The binder covers a broad stretch of an NAD(P)-dependent oxidoreductase from Actinomycetes, taking in exposed strand edges near the N-terminus, nonpolar patches on helices and loops, and scattered charged side chains.

Target sequence: MIGEMSDTDAIDAAVAGVDAGVSALGPMLDRKATGLPLVAGTGHIIDAMKRHGVRRYIGHATPAILDPREKPTPVTRLTGLSRFSLPRAYQEMAGMTSQIMNAGLEWTIVRFIAPKNTPKQERVRVGFFGTDKLGFAVSRADIAAFTAAQVEDKTYIGRAPAISN

Starting minibinder, 76 residues: GILKELIKALKEAKSEEEVAEILFGSTPESAVKQSQAVEKEHKELVKEAKEIVGRNLKILIMFAKEPGQFTFEKLN

In silico complex, binder last:
Amino acid sequence: MIGEMSDTDAIDAAVAGVDAGVSALGPMLDRKATGLPLVAGTGHIIDAMKRHGVRRYIGHATPAILDPREKPTPVTRLTGLSRFSLPRAYQEMAGMTSQIMNAGLEWTIVRFIAPKNTPKQERVRVGFFGTDKLGFAVSRADIAAFTAAQVEDKTYIGRAPAISN
Amino acid sequence: GILKELIKALKEAKSEEEVAEILFGSTPESAVKQSQAVEKEHKELVKEAKEIVGRNLKILIMFAKEPGQFTFEKLN
């Protein structure tokens, strides 16, 4: 099913009857865009999830978005400079994640940088900036596997773990 | 470490698209490359979700192939 992020009926129909929402939504470069459709669409997804009693949400973000228990680090600050170089992408990401984190859902937001088309490595470092050792890059196959695994995993409810190979 | 690798990658980036790929996982602006990368990412997520889906779990996968668009797939 394909629809516009403004189409609340399509979003409601998609959410109805599911046990979990898994979002690979993220900002896309569009030099001619003037609005923030991901921010608006996230609001519609949240409203639909609440109406249908769907509590589990898994999504993605960049390290510029802090985990609730993290303090800023050089890495999160450097990625946070995207608010100046890629302001629309940052605004989309920040607005999406802020809404999810404040919606009262059982959310997990998987964070990463430098996704690569390398083969699945089955070993993923998981952790938080400032407290854990993390790498730079991560394969897209490992992102997919870890993201899907969060559906039934309660470990990171209300958390934004960072992953890397 | 990670900070030095991030700095190096950002310095070596030759376009806004490359920076966005590093920071947000965004695809290249070329319509063909963007569509192919999104399709691959979607297929990987569907594959992994199917491996964990039990009989009584329904999972909604959400992604976008174009700005302002949703693509939905329900798995059960």

The structures are computed, and every effect on binding comes from calculation, not experiment. Each mutant is built from the best design so far, the incumbent, and compared with it. Substitutions are always in the binder, and the partners they touch belong to the target.

## Positions 20 and 24

What happens with A20N and F24Y together? In the binder's second helix, Ala20 touches Leu29, while Phe24 nestles among Pro27, Thr62, Ser82, Leu86, Ala89, Tyr90 and Met93.

Result: a predicted loss. Asn20 moves to Leu86, and Tyr24 hydrogen-bonds to the Tyr90 backbone but leaves Pro27 and Met93. This largely nonpolar site may dislike added polarity, though either substitution could be responsible.

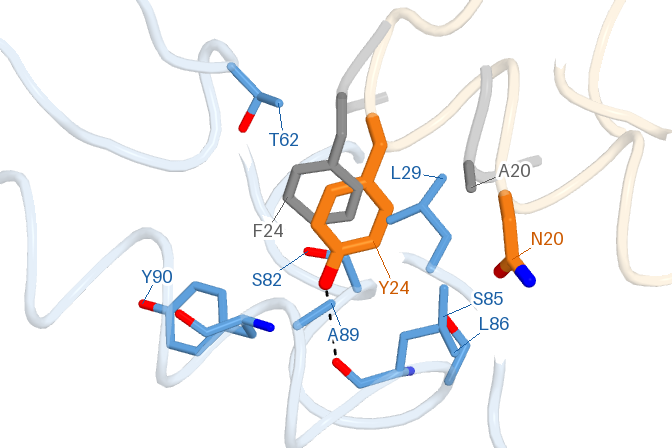
F24Y and A20N near target Leu29, Leu86 and Tyr90, with old side chains gray, new ones orange and target residues blue. Each close-up shows one of several predicted models, with close polar atoms joined by dashes; the description keeps to bonds found in a majority of the models.

## Position 6

How does L6Q fare? Leu6, in the first helix, lies against Leu78, Ile113 and Phe136.

Result: predicted binding is essentially unchanged, and the incumbent stays. Gln6 keeps Leu78 and Phe136, trades Ile113 for Val75 and hydrogen-bonds to Thr79, which may offset its greater polarity.

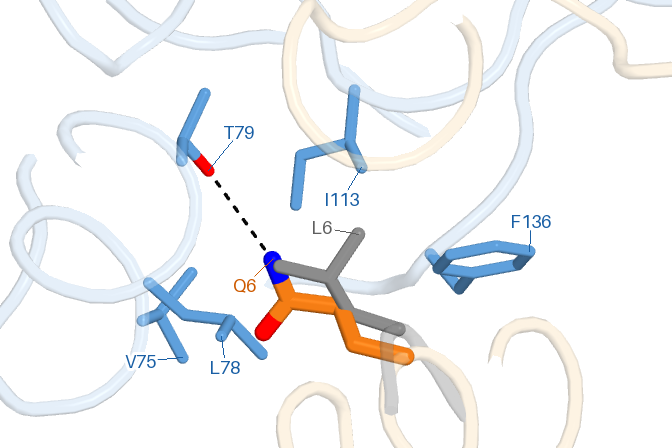
L6Q with target Leu78, Thr79, Ile113 and Phe136.

## Positions 16 and 31

What comes of pairing E16K with A31Q? Glu16, in the second helix, forms a salt bridge with Arg31 and touches Leu86. The binder's Ala31, in the third helix, has no consistent partner.

Result: a predicted gain, and both substitutions carry forward. Lys16 keeps Leu86 but loses the salt bridge, and Gln31 finds no lasting contact, so these contacts do not explain the improvement.

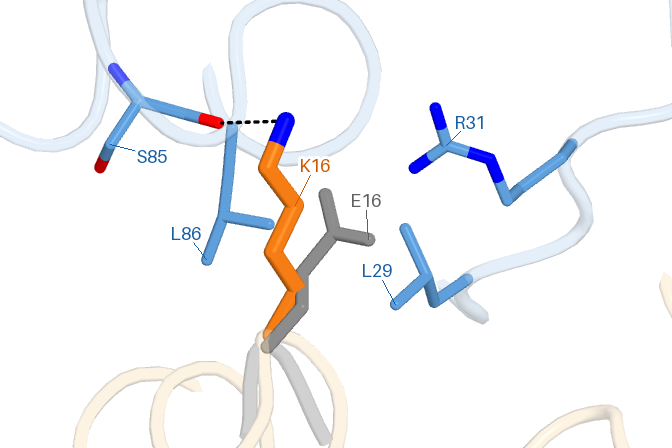
E16K beside target Arg31 and Leu86.

## Position 2

What does I2A do? Ile2, at the start of the first helix, touches Val75, Ile113, Gly135 and Phe136.

Result: the mutant shows a predicted loss. Ala2 reaches only Gly135, so a methyl group is probably too small to cover the nonpolar patch in this pose.

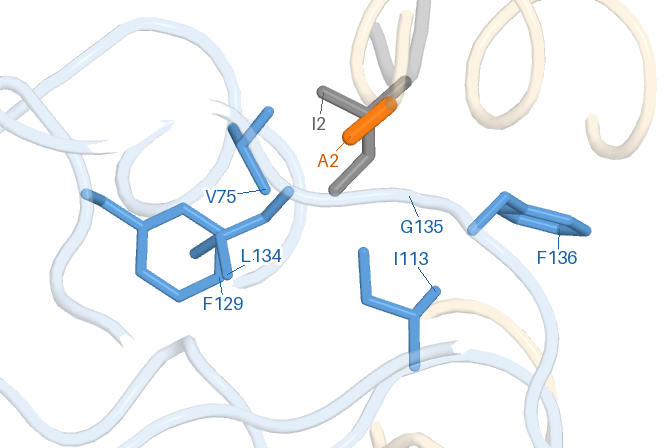
I2A among target Val75, Ile113, Gly135 and Phe136.

## Position 57

What about L57A? Leu57, in the loop before the binder's first strand, rests against Asp19 and Glu152.

Result: trimming it brings a predicted loss. Ala57 only grazes Asp19, suggesting that side-chain reach matters here.

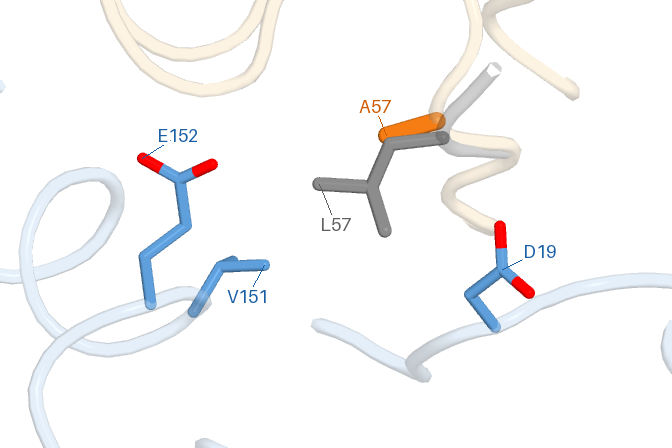
L57A near target Asp19 and Glu152.

## Positions 23, 66 and 72

How do L23E, E66D and F72R combine? Leu23, in the second helix, touches Thr79 and bonds to Thr62 through its backbone. Loop residue Glu66 brushes Met28. Phe72, in the second strand, pairs with the Met1 backbone and lies against Met1 and Ala14.

Result: together they give a predicted loss. The old contacts persist, and Glu23 adds a hydrogen bond to Ser82. Partly burying new charges at 23 and 72 may be costly, but neither is tested alone.

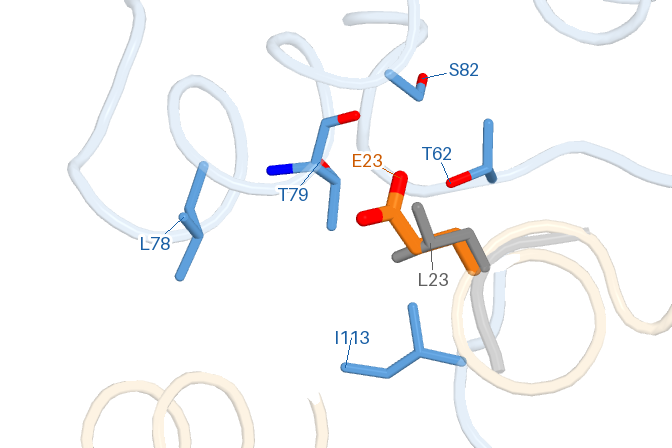
L23E with target Thr62, Thr79 and Ser82.

## Positions 25, 62 and 70

What follows from G25N, M62I and F70L? Loop residue Gly25 skims Pro115 and Arg140. Met62, in the first strand, pairs with the Val22 and Ala24 backbone and touches Gly21, Ser23, Leu25 and Ile45. Phe70, in a loop, bonds to the Gly3 backbone and meets Glu4, Met5, Ile11 and Leu25.

Result: a predicted gain makes this the incumbent. Asn25 reaches Thr62, Phe112 and Ile113, hydrogen-bonding to the Phe112 backbone. Ile62 and Leu70 keep their backbone bonds and most neighbors. Branched isoleucine suits a strand and may steady the pairing, though the credit cannot be divided.

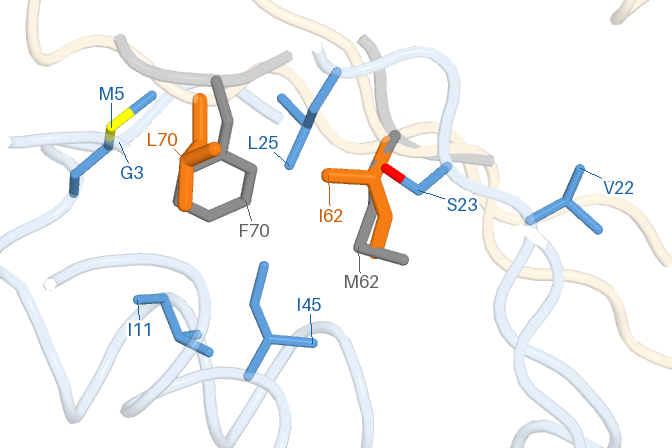
F70L and M62I around target Met5, Ile11, Leu25 and Ile45.

## Positions 3, 6 and 58

What is the effect of L3F, L6V and K58M? In the first helix, Leu3 touches Pro74, and Leu6 touches Leu78 and Phe136. Lys58, in the first strand, lies on Val18 and makes backbone bonds with Asp19 and Ala20.

Result: a large predicted loss. Phe3 adds Val75 and Leu78, and Val6 keeps the same partners, but Met58 loses the Ala20 bond. Frayed strand pairing is one possible cause, as is valine's poor fit to helices.

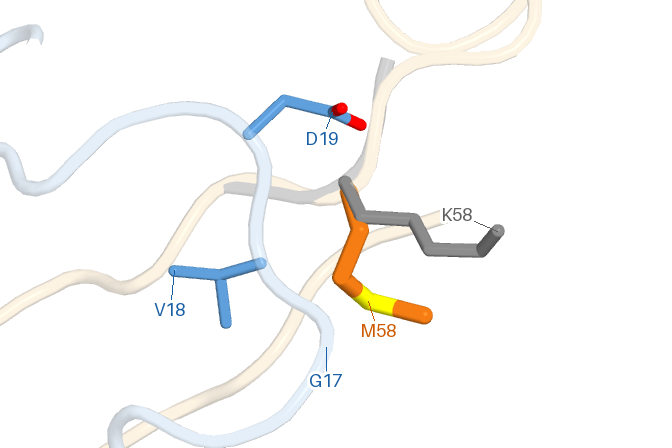
K58M alongside target Gly17, Val18 and Asp19.

## Positions 25 and 57

Where do N25G and L57K lead? Asn25 sits against Thr62, Phe112 and Ile113, while Leu57 touches Asp19 and Glu152.

Result: the prediction hardly moves, so neither is kept. Gly25 gives up asparagine's contacts, and Lys57 retains both acidic partners, consistent with a need for length there. Asn25 may contribute little, unless a benefit from lysine masks its removal.

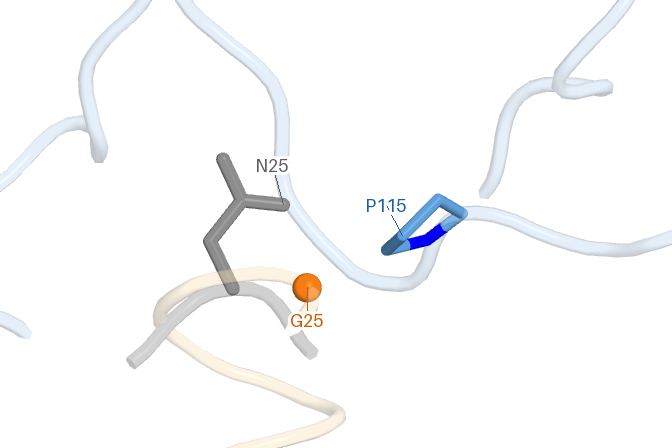
N25G near target Pro115, with the old binder laid onto the new pose.

## Position 34

How does the interface respond to Q34L? Gln34, in the third helix, hydrogen-bonds to the backbone of Pro27 and Leu29.

Result: this single substitution yields a large predicted gain and joins the incumbent. Leu34 settles against His60, Arg140 and Ile143. Along the same helix, the binder's Gln31 now bonds to the Gly26 backbone, Val38 meets Ala144, and Glu41 switches its salt bridge from Arg140 to Lys120. Burying leucine appears to reseat the helix more favorably.

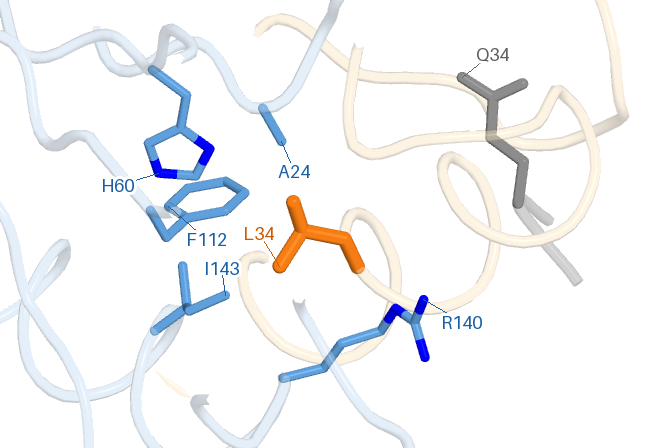
Q34L with target His60, Arg140 and Ile143, the old binder laid onto the new pose.

## Positions 6, 31 and 34

What do L6F, Q31M and L34A do together? Leu6 touches Leu78 and Phe136, Gln31 bonds to the Gly26 and Pro27 backbone, and Leu34 contacts His60, Arg140 and Ile143.

Result: the predicted loss is large. Phe6 spreads onto Val75, Thr79 and Ile113, but Met31 and Ala34 hold no stable contacts. Losing the third helix's anchors is a plausible cause, although no substitution is isolated.

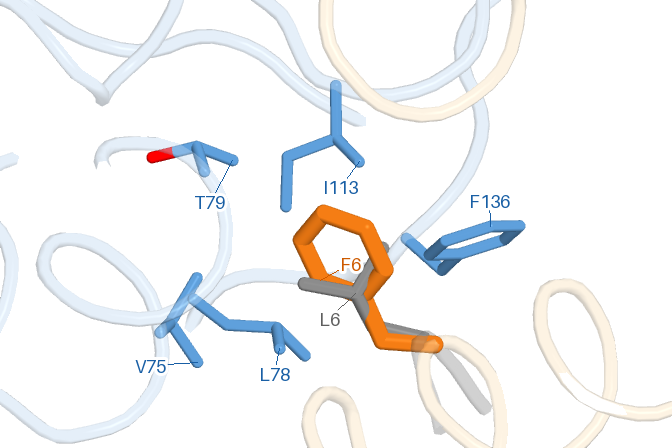
L6F among target Val75, Leu78, Thr79, Ile113 and Phe136.

## Positions 33 and 62

What happens when K33E accompanies I62M? Lys33, in the third helix, only brushes Asn117 and Arg140. Ile62 touches Met5, Ser23 and Leu25 while pairing with the target strand.

Result: the pair produces a large predicted loss. Glu33 gains a hydrogen bond to Asn117 and a salt bridge with Arg140, while Met62 exchanges Met5 for Gly21 and Ile45. These contacts offer no clear explanation, though the outcome fits a preference for isoleucine at 62.

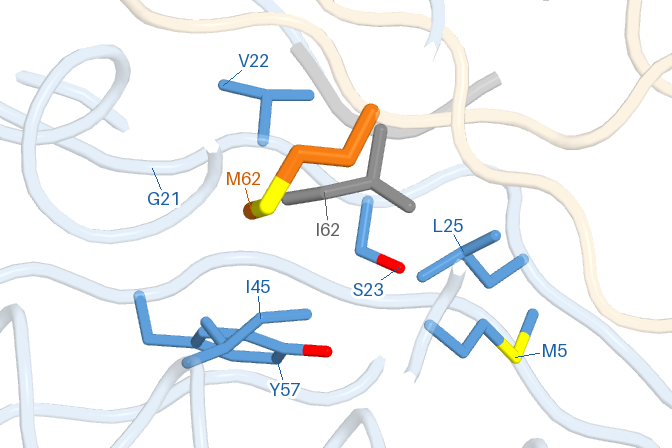
I62M near target Met5, Gly21, Leu25 and Ile45.

## Positions 63 and 72

How do F63I and F72M fare? Phe63, in the first strand, grazes Leu25. Phe72 covers Met1, Gly3, Glu4, Ala10, Ile11 and Ala14, with a backbone bond to Gly3.

Result: a large predicted loss follows. Ile63 touches Ala24, while Met72 retains only Met1, Ile11 and Ala14 and shifts its backbone bond to Met1. A flexible chain may fill this site less well than a ring, but F63I could also contribute.

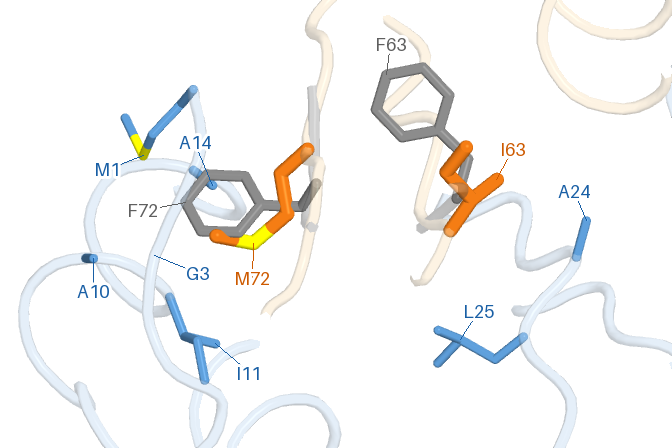
F72M and F63I with target Met1, Gly3, Ile11, Ala14 and Ala24.

## Position 2 in a different setting

What does I2A do in the present incumbent? Ile2 now touches Val75, Leu134 and Gly135.

Result: no appreciable predicted change, and Ile2 stays. Ala2 again reaches only Gly135. Isoleucine had already left Ile113 and Phe136, which may explain why shortening it matters less than before.

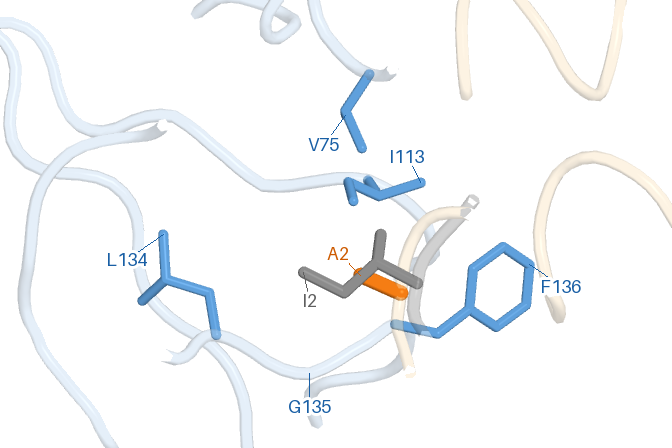
I2A beside target Val75, Leu134 and Gly135.

## Positions 6 and 23

What comes of L6W with L23Q? Leu6 lies against Leu78 and Phe136, and Leu23 against Leu81 and Ser82.

Result: a large predicted loss, with the binder shifting on the target. Trp6 touches Leu78, Thr79 and Ile113 but leaves Phe136, while Gln23 trades its packing for a hydrogen bond to Ser85. Tryptophan's bulk, glutamine's polarity or both may displace the helices.

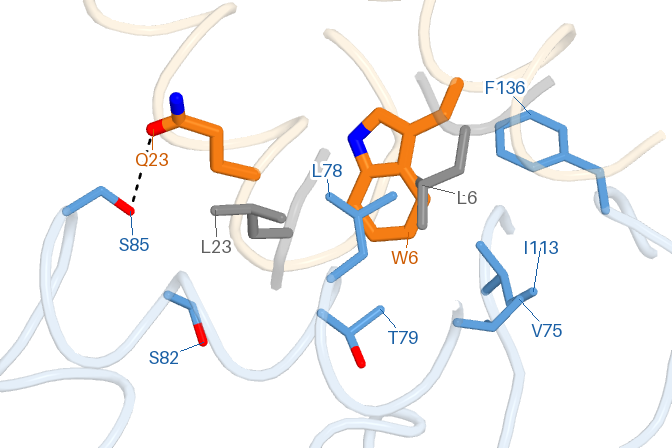
L6W and L23Q near target Leu78, Ser82, Ser85 and Phe136.

## What this target wants

The best design is the incumbent established by Q34L, which also carries E16K, G25N, A31Q, M62I and F70L. It shows a large predicted gain over the start, and its interface is modelled with confidence.

Final sequence: GILKELIKALKEAKSKEEVAEILFNSTPESQVKLSQAVEKEHKELVKEAKEIVGRNLKILIIFAKEPGQLTFEKLN

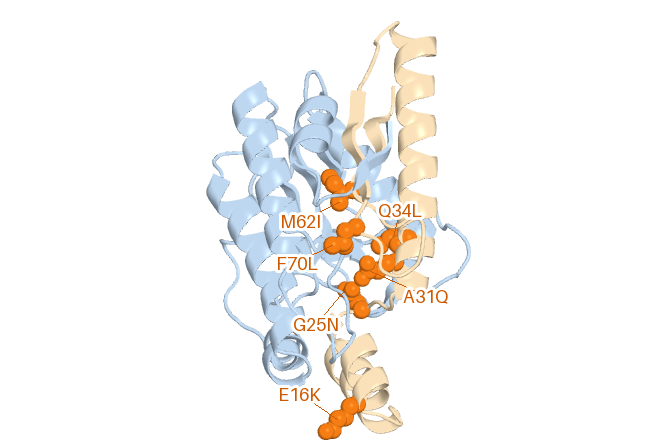
The whole final complex, with the target pale blue, the binder pale orange and side chains that differ from the start as orange spheres.

The predictions most clearly favor leucine at binder position 34, against the target's His60, Arg140 and Ile143. They also favor a long side chain at 57, near Asp19, and preserved backbone pairing along binder residues 58 to 62. Evidence from combined substitutions points more tentatively to nonpolar Leu23, Ile62 and Leu70, aromatic rings at 24 and 72 without added polar groups, and a hydrogen-bonding Gln31.

Binder position 6 tolerates leucine or glutamine, whereas valine and aromatic residues appear there only in mutants with large predicted losses. The value of Ile2 depends on its setting. The predictions argue against shortening the anchoring side chains, and against trusting an extra hydrogen bond or salt bridge to improve a design, especially where it replaces nonpolar packing.